# Redesigning an antibody Fv against an integron gene cassette protein

Target, an integron gene cassette protein: MTRPISSIEATVLENAVRIGAVGNLSPETVASIRQLSVTATCKCGCATVWFGPKGDAAKGSIAAEACGTWNGVTIDIIVWCTDGQIVGLEVVGAGKVGLPDPTSVRSMEQWFQAP

Starting Fv, numbered sequentially along each chain: VH: QVQLQESGPGLVAPSQSLSITCTVSGFSLTKEHDNWVRQPPGKGLEWLGMILSNGNTAYNSALKSRLSISKDNSKSQVFLKMNSLHTDDTARYYCARLYLLSDAYWGQGTTVTVSS VL: DIVLTQSPASLSASVGETVTITCRASGNIQGVFAWYQQKQGKSPQLLVYYAVNLEDGVPSRFSGSGSGTQYSLKINSLQPDDFGSYYCQHSYRGLTFGGGTKLEIK

Predicted structure:
């Protein structure tokens, strides 16, 4: 049920927070991303993961939003927070999607304007 | 709660300019993009352009020479200007957050009639 | 510019029937694609995002499908409330709408 956040999950999450912040996370919260524990996953089998005891029920507000590429397709990356704590890393795309390439993480402006 | 509201002139003469203001609430224009869409009576939706959160603009290529989109982040307002109006520019004009990897929200729209 | 060709332009069907509306893109848009419903006198409302994901509150009789250049909206078991106009939209490196489909219930 519970596992540590993976290195790839943490890197995607860190990049999304740095590139696509729309809320305020404390530097302490950002510095602790690699200490998060995955407590729930998406039943659909996509790469969305949740942290903390309530899983996806803890969904509060969006702390960051960015986009990336998974297997040649564009996906949306959403970082959820509640009470200043990161509670989710959600990936959304056309159907069931995996974790994006961490190096592909871009702001929405950068993605829309790219050649 | 996301809201967008358009305010425009109603009736405008041909060859004049159109100015419409969109006032937004429930989100920040420094974080989100804003779009303009029009719909002539009985016809389909036509995207006019957008202003990105960073202030860059993109326009419908067929209308680009007549359009200007700008914003005032501190007043939560987005502005559409269209020059050299024709009667074919008669339409309902919407301010919207369109699907671009995020939720879509539309204003109620404001009708602009271009008539002598 | 990527052009969306939506068909049919108008469609008449009875309550309880199943209909399919299609939208073809002139280039690969990688599923960055949405469907809107617009009822008479109202603003458009999002139905489907990322080609296949239903917006919250949309009845499960609606479904989106497709990838690349070909996309479809299927409405199972039509209800009287489903009449109106439907528009496809892409937002991959630009933004355009399809021409629309007027759905009339017999």
């Amino acid at each position: 049920m519970t596992r540590p956040i993976s290195s790839i999950e943490a890197t995607v999450l860190e990049n999304a927070v740095r590139i696509g912040a729309v809320g305020n996370l404390s530097p302490e919260t950002v510095a602790s991303i690699r200490q998060l524990s995955v407590t729930a996953t998406c039943k659909c089998g996509c790469a969305t993961v949740w942290f903390g005891p309530k899983g996806d029920a803890a969904k509060g507000s969006i702390a960051a939003e960015a986009c990336g590429t998974w297997n040649g397709v564009t996906i949306d990356i959403i970082v959820w927070c509640t009470d200043g704590q990161i509670v989710g890393l959600e990936v959304v795309g056309a159907g069931k999607v995996g974790l994006p390439d961490p190096t592909s993480v871009r702001s929405m402006e950068q993605w829309f304007q790219a050649p | 709660q996301v809201q967008l509201q358009e305010s425009g002139p109603g009736l405008v003469a041909p060859s004049q300019s159109l100015s419409i203001t969109c006032t937004v609430s429930g989100f920040s224009l420094t974080k989100e993009h804003d779009n303009w869409v029009r719909q002539p009576p009985g016809k389909g939706l036509e995207w006019l352009g957008m202003i990105l959160s960073n202030g860059n603009t993109a326009y419908n290529s067929a209308l680009k020479s007549r359009l200007s989109i700008s914003k005032d982040n501190s007043k939560s307002q987005v502005f559409l200007k269209m020059n050299s109006l024709h009667t074919d520019d008669t339409a309902r004009y919407y301010c919207a957050r369109l699907y671009l990897l995020s939720d879509a929200y539309w204003g109620q729209g404001t009708t602009v009639t271009v008539s002598s | 510019d990527i052009v969306l060709t939506q068909s049919p332009a108008s469609l008449s069907a009875s309550v309880g029937e199943t209909v399919t509306i299609t939208c073809r893109a002139s280039g690969n848009i990688q599923g960055v694609f949405a469907w809107y419903q617009q009822k008479q006198g109202k603003s458009p409302q999002l139905l489907v995002y990322y080609a296949v994901n239903l917006e919250d509150g949309v009845p499960s009789r609606f479904s989106g499908s497709g990838s690349g250049t070909q996309y479809s909206l299927k409405i199972n078991s039509l209800q009287p409330d489903d009449f109106g106009s439907y528009y496809c939209q892409h937002s991959y490196r630009g933004l355009t709408f399809g021409g629309g489909t007027k759905l009339e219930i017999k």

None of these binders was made or tested; all structures and binding outcomes are predictions.

## Round 1

The mutation was lysine in place of heavy-chain Ser102, a CDR-H3 residue that grazed target Glu65. It was predicted to be roughly neutral for binding, so the starting design remained the incumbent. The variant could not be placed reliably, leaving any pairing between lysine and glutamate uncertain.

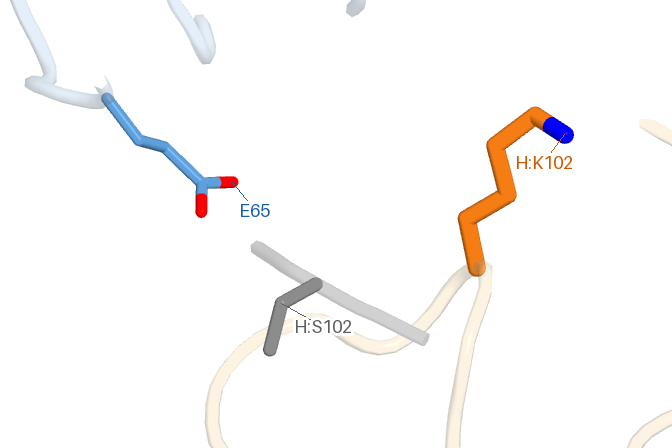
Lysine (orange) in place of heavy-chain Ser102 (gray), overlaid on the earlier pose beside target Glu65 (blue). Only one of the repeated predictions is pictured each time, with dashes for its possible hydrogen bonds; the text counts only contacts that most of the models share.

## Round 2

This round put phenylalanine in place of heavy-chain Lys31, tryptophan in place of light-chain Tyr50 and serine in place of light-chain Tyr92. Lys31 had rested on target Val22, and Tyr92 had brushed target Thr74 and Trp111. Tyr50 had lain against target Asp76, Val92 and Gly93, hydrogen-bonding to the aspartate's backbone.

Against the incumbent, the trio likely lost on binding and was dropped. No dependable pose emerged. Losing the Tyr50 hydroxyl was a plausible cost, though not one tested alone.

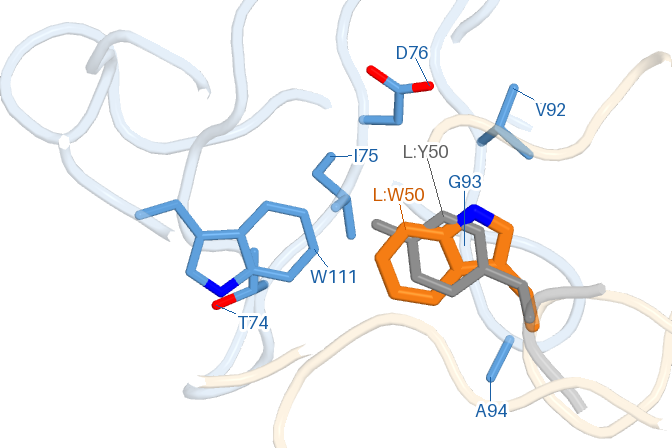
Tryptophan in place of light-chain Tyr50, with target Asp76, Val92 and Gly93.

## Round 3

Leucine went in place of heavy-chain Ala58 (CDR-H2), which had skimmed target Phe112, and phenylalanine in place of light-chain Leu95 (CDR-L3), which had no stable contact. In the models, the pair appeared to boost binding and was kept.

Both new residues packed against target Phe112, and heavy-chain Leu101 reached target Glu65. The larger hydrophobic side chains probably buried the target's ring more fully, although their contributions could not be separated.

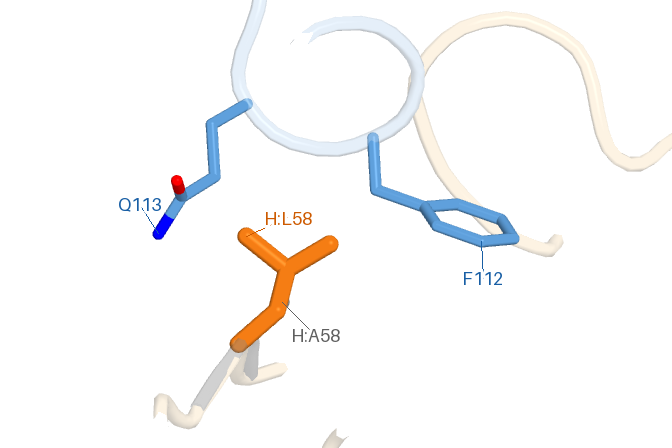
Leucine in place of heavy-chain Ala58, overlaid in the new pose with target Phe112 and Gln113.

## Round 4

Asparagine was tried in place of heavy-chain Leu100, which had leaned on target Met108 and Phe112 from CDR-H3. The predicted verdict for binding was little change, and leucine stayed. Asparagine made no lasting contact, suggesting that leucine's packing contributed little.

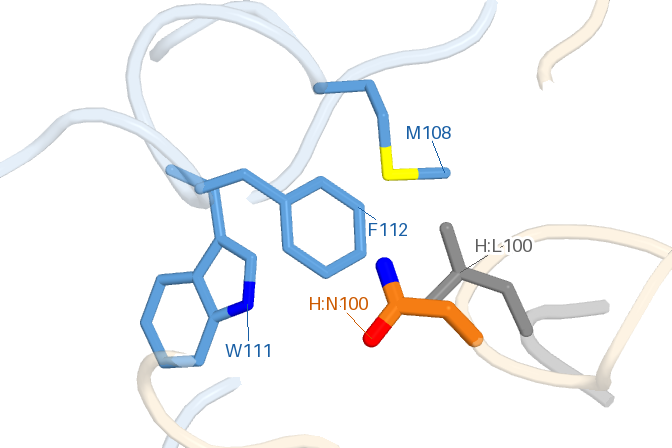
Asparagine in place of heavy-chain Leu100, with target Met108, Trp111 and Phe112.

## Round 5

The light chain received leucine in place of Val52, leucine in place of Tyr92 and asparagine in place of Arg93. The old residues had touched target Ala94, Trp111 and Ala114 respectively, with Arg93 also hydrogen-bonding to the backbone of target Pro115.

Relative to the incumbent, predicted affinity was lowered, and the set was discarded. Both leucines kept their predecessors' partners, while asparagine lost the hydrogen bond. That loss, or poorer packing without the aromatic ring, may have contributed.

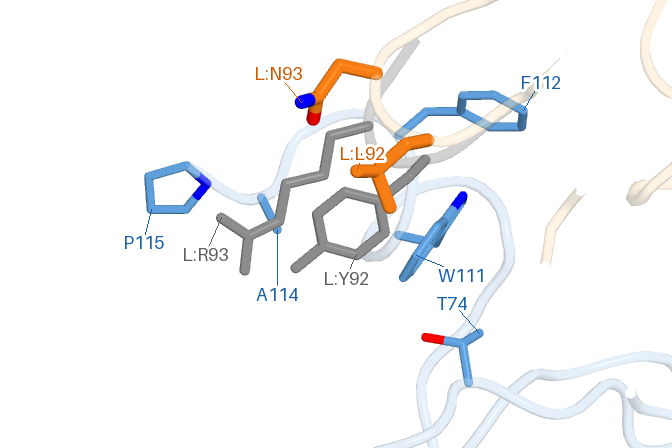
Asparagine and leucine in place of light-chain Arg93 and Tyr92, with target Trp111, Ala114 and Pro115.

## Round 6

Tryptophan went in place of heavy-chain Leu100, the neighbor of target Met108 and Phe112. The computed outcome was about flat for binding, and the incumbent stood. Tryptophan contacted target Cys67, Met108 and Trp111. With asparagine also neutral, this position seemed tolerant of size and polarity.

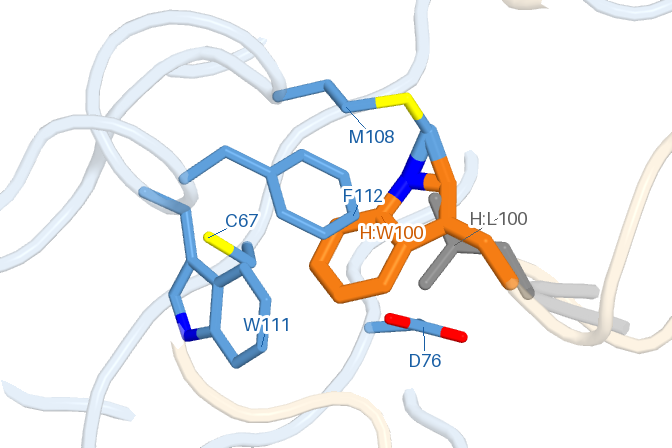
Tryptophan in place of heavy-chain Leu100, with target Cys67, Met108 and Trp111.

## Round 7

The mutation was glutamate in place of light-chain Ser91 (CDR-L3), whose backbone had hydrogen-bonded to target Trp111. It was predicted to be detrimental to binding and was rejected. The pose was uncertain, but a larger, charged side chain may have fitted poorly beside this aromatic patch.

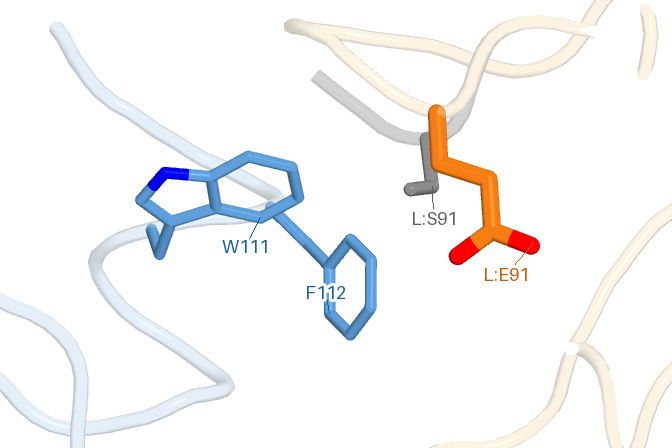
Glutamate in place of light-chain Ser91, with target Trp111 and Phe112.

## Round 8

Glycine went in place of light-chain Arg93, which had contacted target Ala114 and hydrogen-bonded to the backbone of target Pro115. It likely beat the incumbent on predicted binding and was carried forward.

Glycine only brushed the target. However, light-chain Tyr92 reached target Pro115, heavy-chain His33 met target Glu109, and the heavy-chain Leu101 backbone bonded to target Asp76. Some packing was lost, including that of heavy-chain Leu100 against target Phe112. Glycine's flexibility perhaps let CDR-L3 settle better.

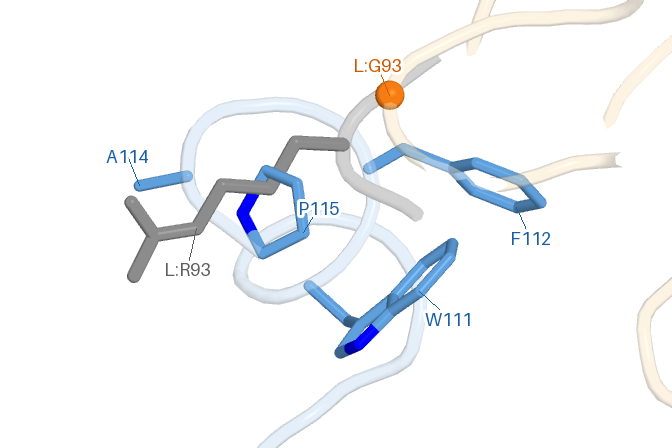
Glycine in place of light-chain Arg93, with target Trp111, Phe112, Ala114 and Pro115.

## Round 9

This round put valine in place of heavy-chain Asn54, asparagine in place of light-chain Tyr50 and glycine in place of light-chain Phe95. Asn54 had touched target Glu109, and Phe95 target Phe112. Tyr50 had hydrogen-bonded to target Asp76 and covered target Val92 and Gly93.

The combination appeared to compromise modelled binding severely and was dropped. No trustworthy pose was found, but stripping aromatic rings from two patches was a likely cause.

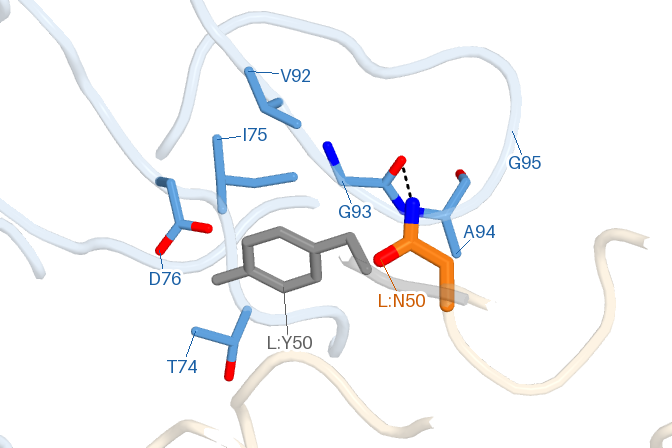
Asparagine in place of light-chain Tyr50, with target Asp76, Val92 and Gly93.

## Round 10

Phenylalanine was introduced in place of heavy-chain His33 (CDR-H1), which had sat against the target's helical Met108, Glu109 and Phe112. The predicted verdict for binding was improvement, making this the incumbent.

Phenylalanine kept those partners, heavy-chain Leu100 regained target Phe112, and heavy-chain Glu32 no longer approached the like-charged target Glu65. The less polar ring probably suited this largely hydrophobic surface.

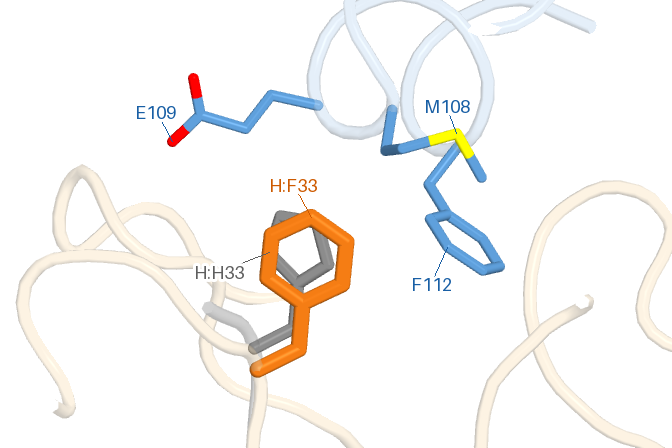
Phenylalanine in place of heavy-chain His33, with target Met108, Glu109 and Phe112.

## Round 11

Arginine went in place of heavy-chain Lys31, isoleucine in place of heavy-chain Leu52 and proline in place of light-chain Tyr92. Their former target partners were, respectively, Val22; Glu109, Phe112 and Gln113; and Trp111 and Pro115.

Expected affinity fell below that of the incumbent, which stayed. Arginine formed a salt bridge with target Glu65, but isoleucine retained only target Glu109 and proline only target Trp111. Heavy-chain Phe33, Ser53 and Leu58 also lost helix contacts. Together, these losses apparently outweighed the bridge.

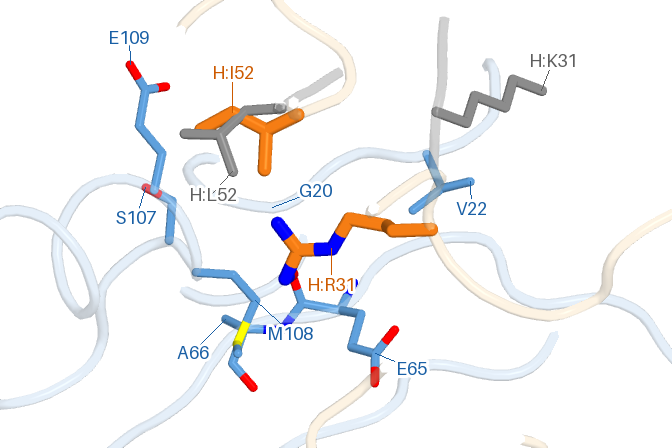
Arginine and isoleucine in place of heavy-chain Lys31 and Leu52, overlaid in the new pose with target Val22, Glu65 and Glu109.

## Round 12

Arginine was tried in place of heavy-chain Leu29, a CDR-H1 residue without a consistent target contact. The computed outcome was positive for binding, and the mutation was kept.

Arginine hydrogen-bonded to the backbone of target Gly60. Heavy-chain Lys31 gained a salt bridge to target Glu109, which lost its bond to heavy-chain Ser53, and light-chain Gln30 paired backbones with target Thr74. The long polar side chain probably helped by extending the interface.

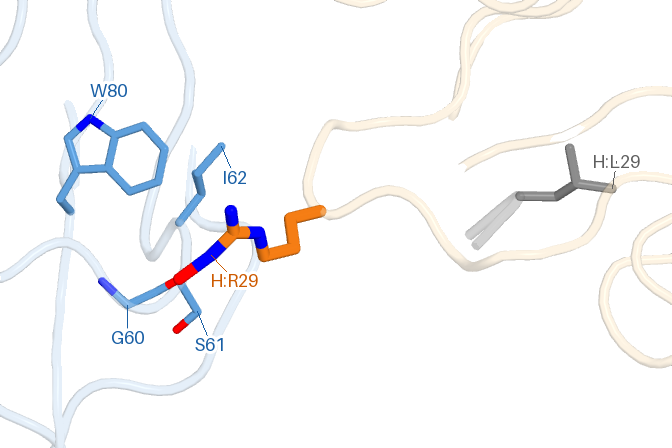
Arginine in place of heavy-chain Leu29, overlaid in the new pose with target Gly60 and Ile62.

## Round 13

The light chain received phenylalanine in place of Asn53 and tyrosine in place of Ser91. Asn53 had hydrogen-bonded to the backbones of target Gly93 and Gly95, while Ser91 had grazed target Trp111 and Phe112.

The pair was predicted to be strongly detrimental to binding and was rejected. The pose shifted, phenylalanine traded the hydrogen bonds for contact with target Ala94, and tyrosine gained no firm packing. Heavy-chain Lys31 lost its salt bridge. Either the missing bonds or the added bulk could have displaced the binder.

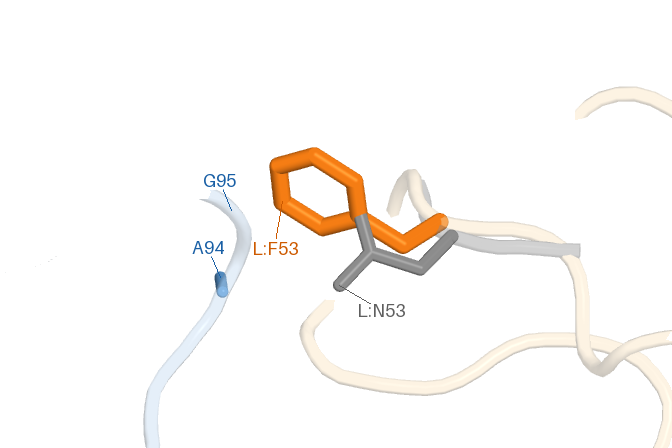
Phenylalanine in place of light-chain Asn53, overlaid in the new pose with target Ala94 and Gly95.

## Round 14

Isoleucine went in place of heavy-chain Ser53 (CDR-H2), which had lightly touched target Glu109. It likely lost to the incumbent on predicted binding and was dropped.

Isoleucine packed against that glutamate, while heavy-chain Leu52 and Asn54 lost it, suggesting crowding. Heavy-chain Tyr99 gained hydrogen bonds to target Glu65 and Asp76, but light-chain Tyr50 lost its bond to the latter.

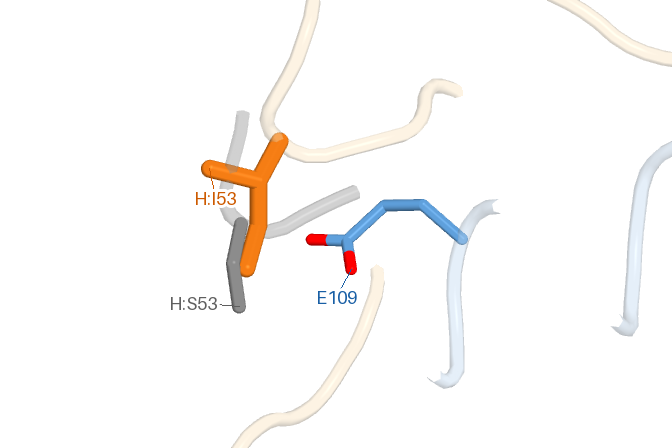
Isoleucine in place of heavy-chain Ser53, with target Glu109.

## Round 15

The heavy chain received aspartate in place of Asn54, serine in place of Leu98 and methionine in place of Ala104. Asn54 had contacted target Glu109 and Leu98 target Phe112, while Ala104 had no regular partner.

Predicted affinity was raised, and all three were kept. Aspartate sat against the like-charged target Glu109, and neither serine nor methionine held a contact, so their own interactions did not explain the gain. The benefit may have been indirect: heavy-chain Lys31 and Leu58 reached target Glu65 and Gln113 respectively, and the heavy-chain Leu101 backbone bonded to target Asp76.

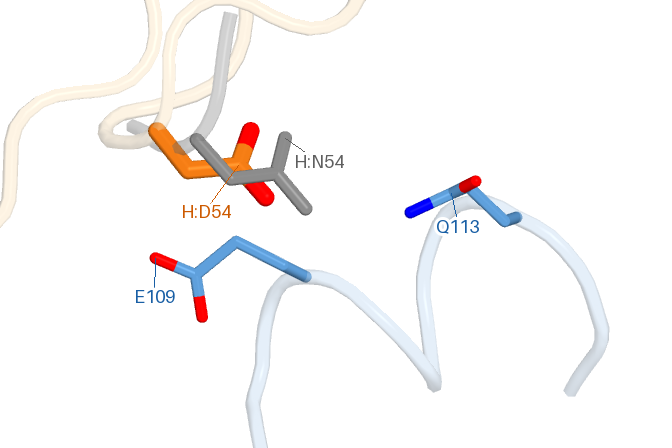
Aspartate in place of heavy-chain Asn54, with target Glu109 and Gln113.

## Round 16

The heavy-chain mutations were glutamate in place of Phe33, isoleucine in place of Tyr99 and glycine in place of Leu100. Phe33 had covered target Met108, Glu109 and Phe112, Tyr99 had skimmed target Glu65 and Met108, and Leu100 had rested on target Asp76.

In the models, the set appeared to compromise binding greatly, and the incumbent stood. The binder shifted, glutamate held no contact, and the other two only grazed the target. Replacing a well-packed ring with an acid near target Glu109 was a plausible, unisolated cause.

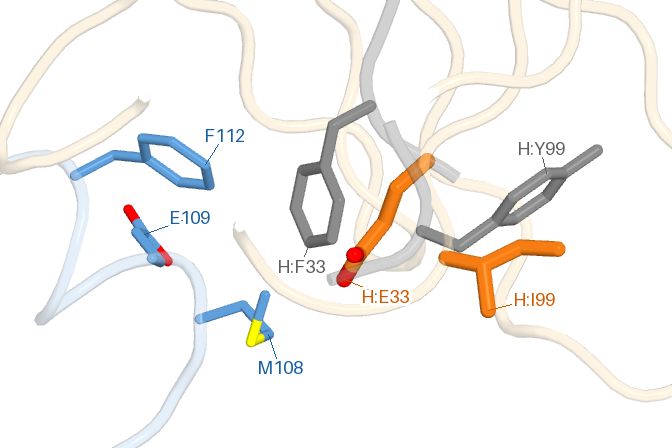
Glutamate and isoleucine in place of heavy-chain Phe33 and Tyr99, with target Met108, Glu109 and Phe112.

## The resulting design

The best design came from round 15 and was predicted to bind far better than the start. It carried heavy-chain Arg29, Phe33, Asp54, Leu58, Ser98 and Met104, with light-chain Gly93 and Phe95.

Final sequence: VH: QVQLQESGPGLVAPSQSLSITCTVSGFSRTKEFDNWVRQPPGKGLEWLGMILSDGNTLYNSALKSRLSISKDNSKSQVFLKMNSLHTDDTARYYCARSYLLSDMYWGQGTTVTVSS VL: DIVLTQSPASLSASVGETVTITCRASGNIQGVFAWYQQKQGKSPQLLVYYAVNLEDGVPSRFSGSGSGTQYSLKINSLQPDDFGSYYCQHSYGGFTFGGGTKLEIK

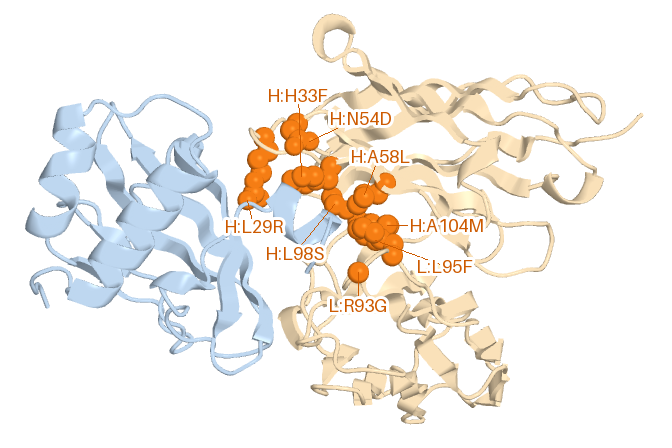
The final complex, with the target pale blue, the binder pale orange and mutated side chains as orange spheres.

## What the predictions favored

The predictions favored hydrophobic side chains around the target's helical Met108, Trp111 and Phe112, supplied by heavy-chain Phe33, Met50, Leu52, Leu58 and Leu101 and light-chain Tyr92 and Phe95. Nearby, glycine suited light-chain position 93, and heavy-chain position 100 was tolerant.

Polar contacts surrounded this core. In the confidently modelled final complex, basic heavy-chain Arg29 and Lys31 paired with target Glu65 and Glu109 respectively. Light-chain Gln30, Tyr50 and Asn53 hydrogen-bonded to target Thr74, Asp76 and Gly93.

The predictions disfavored glutamate at light-chain position 91 and isoleucine at heavy-chain position 53. On evidence from combined mutations only, they also argued against replacing light-chain Tyr50, Asn53 or Tyr92, or removing the aromatic rings that covered target Phe112.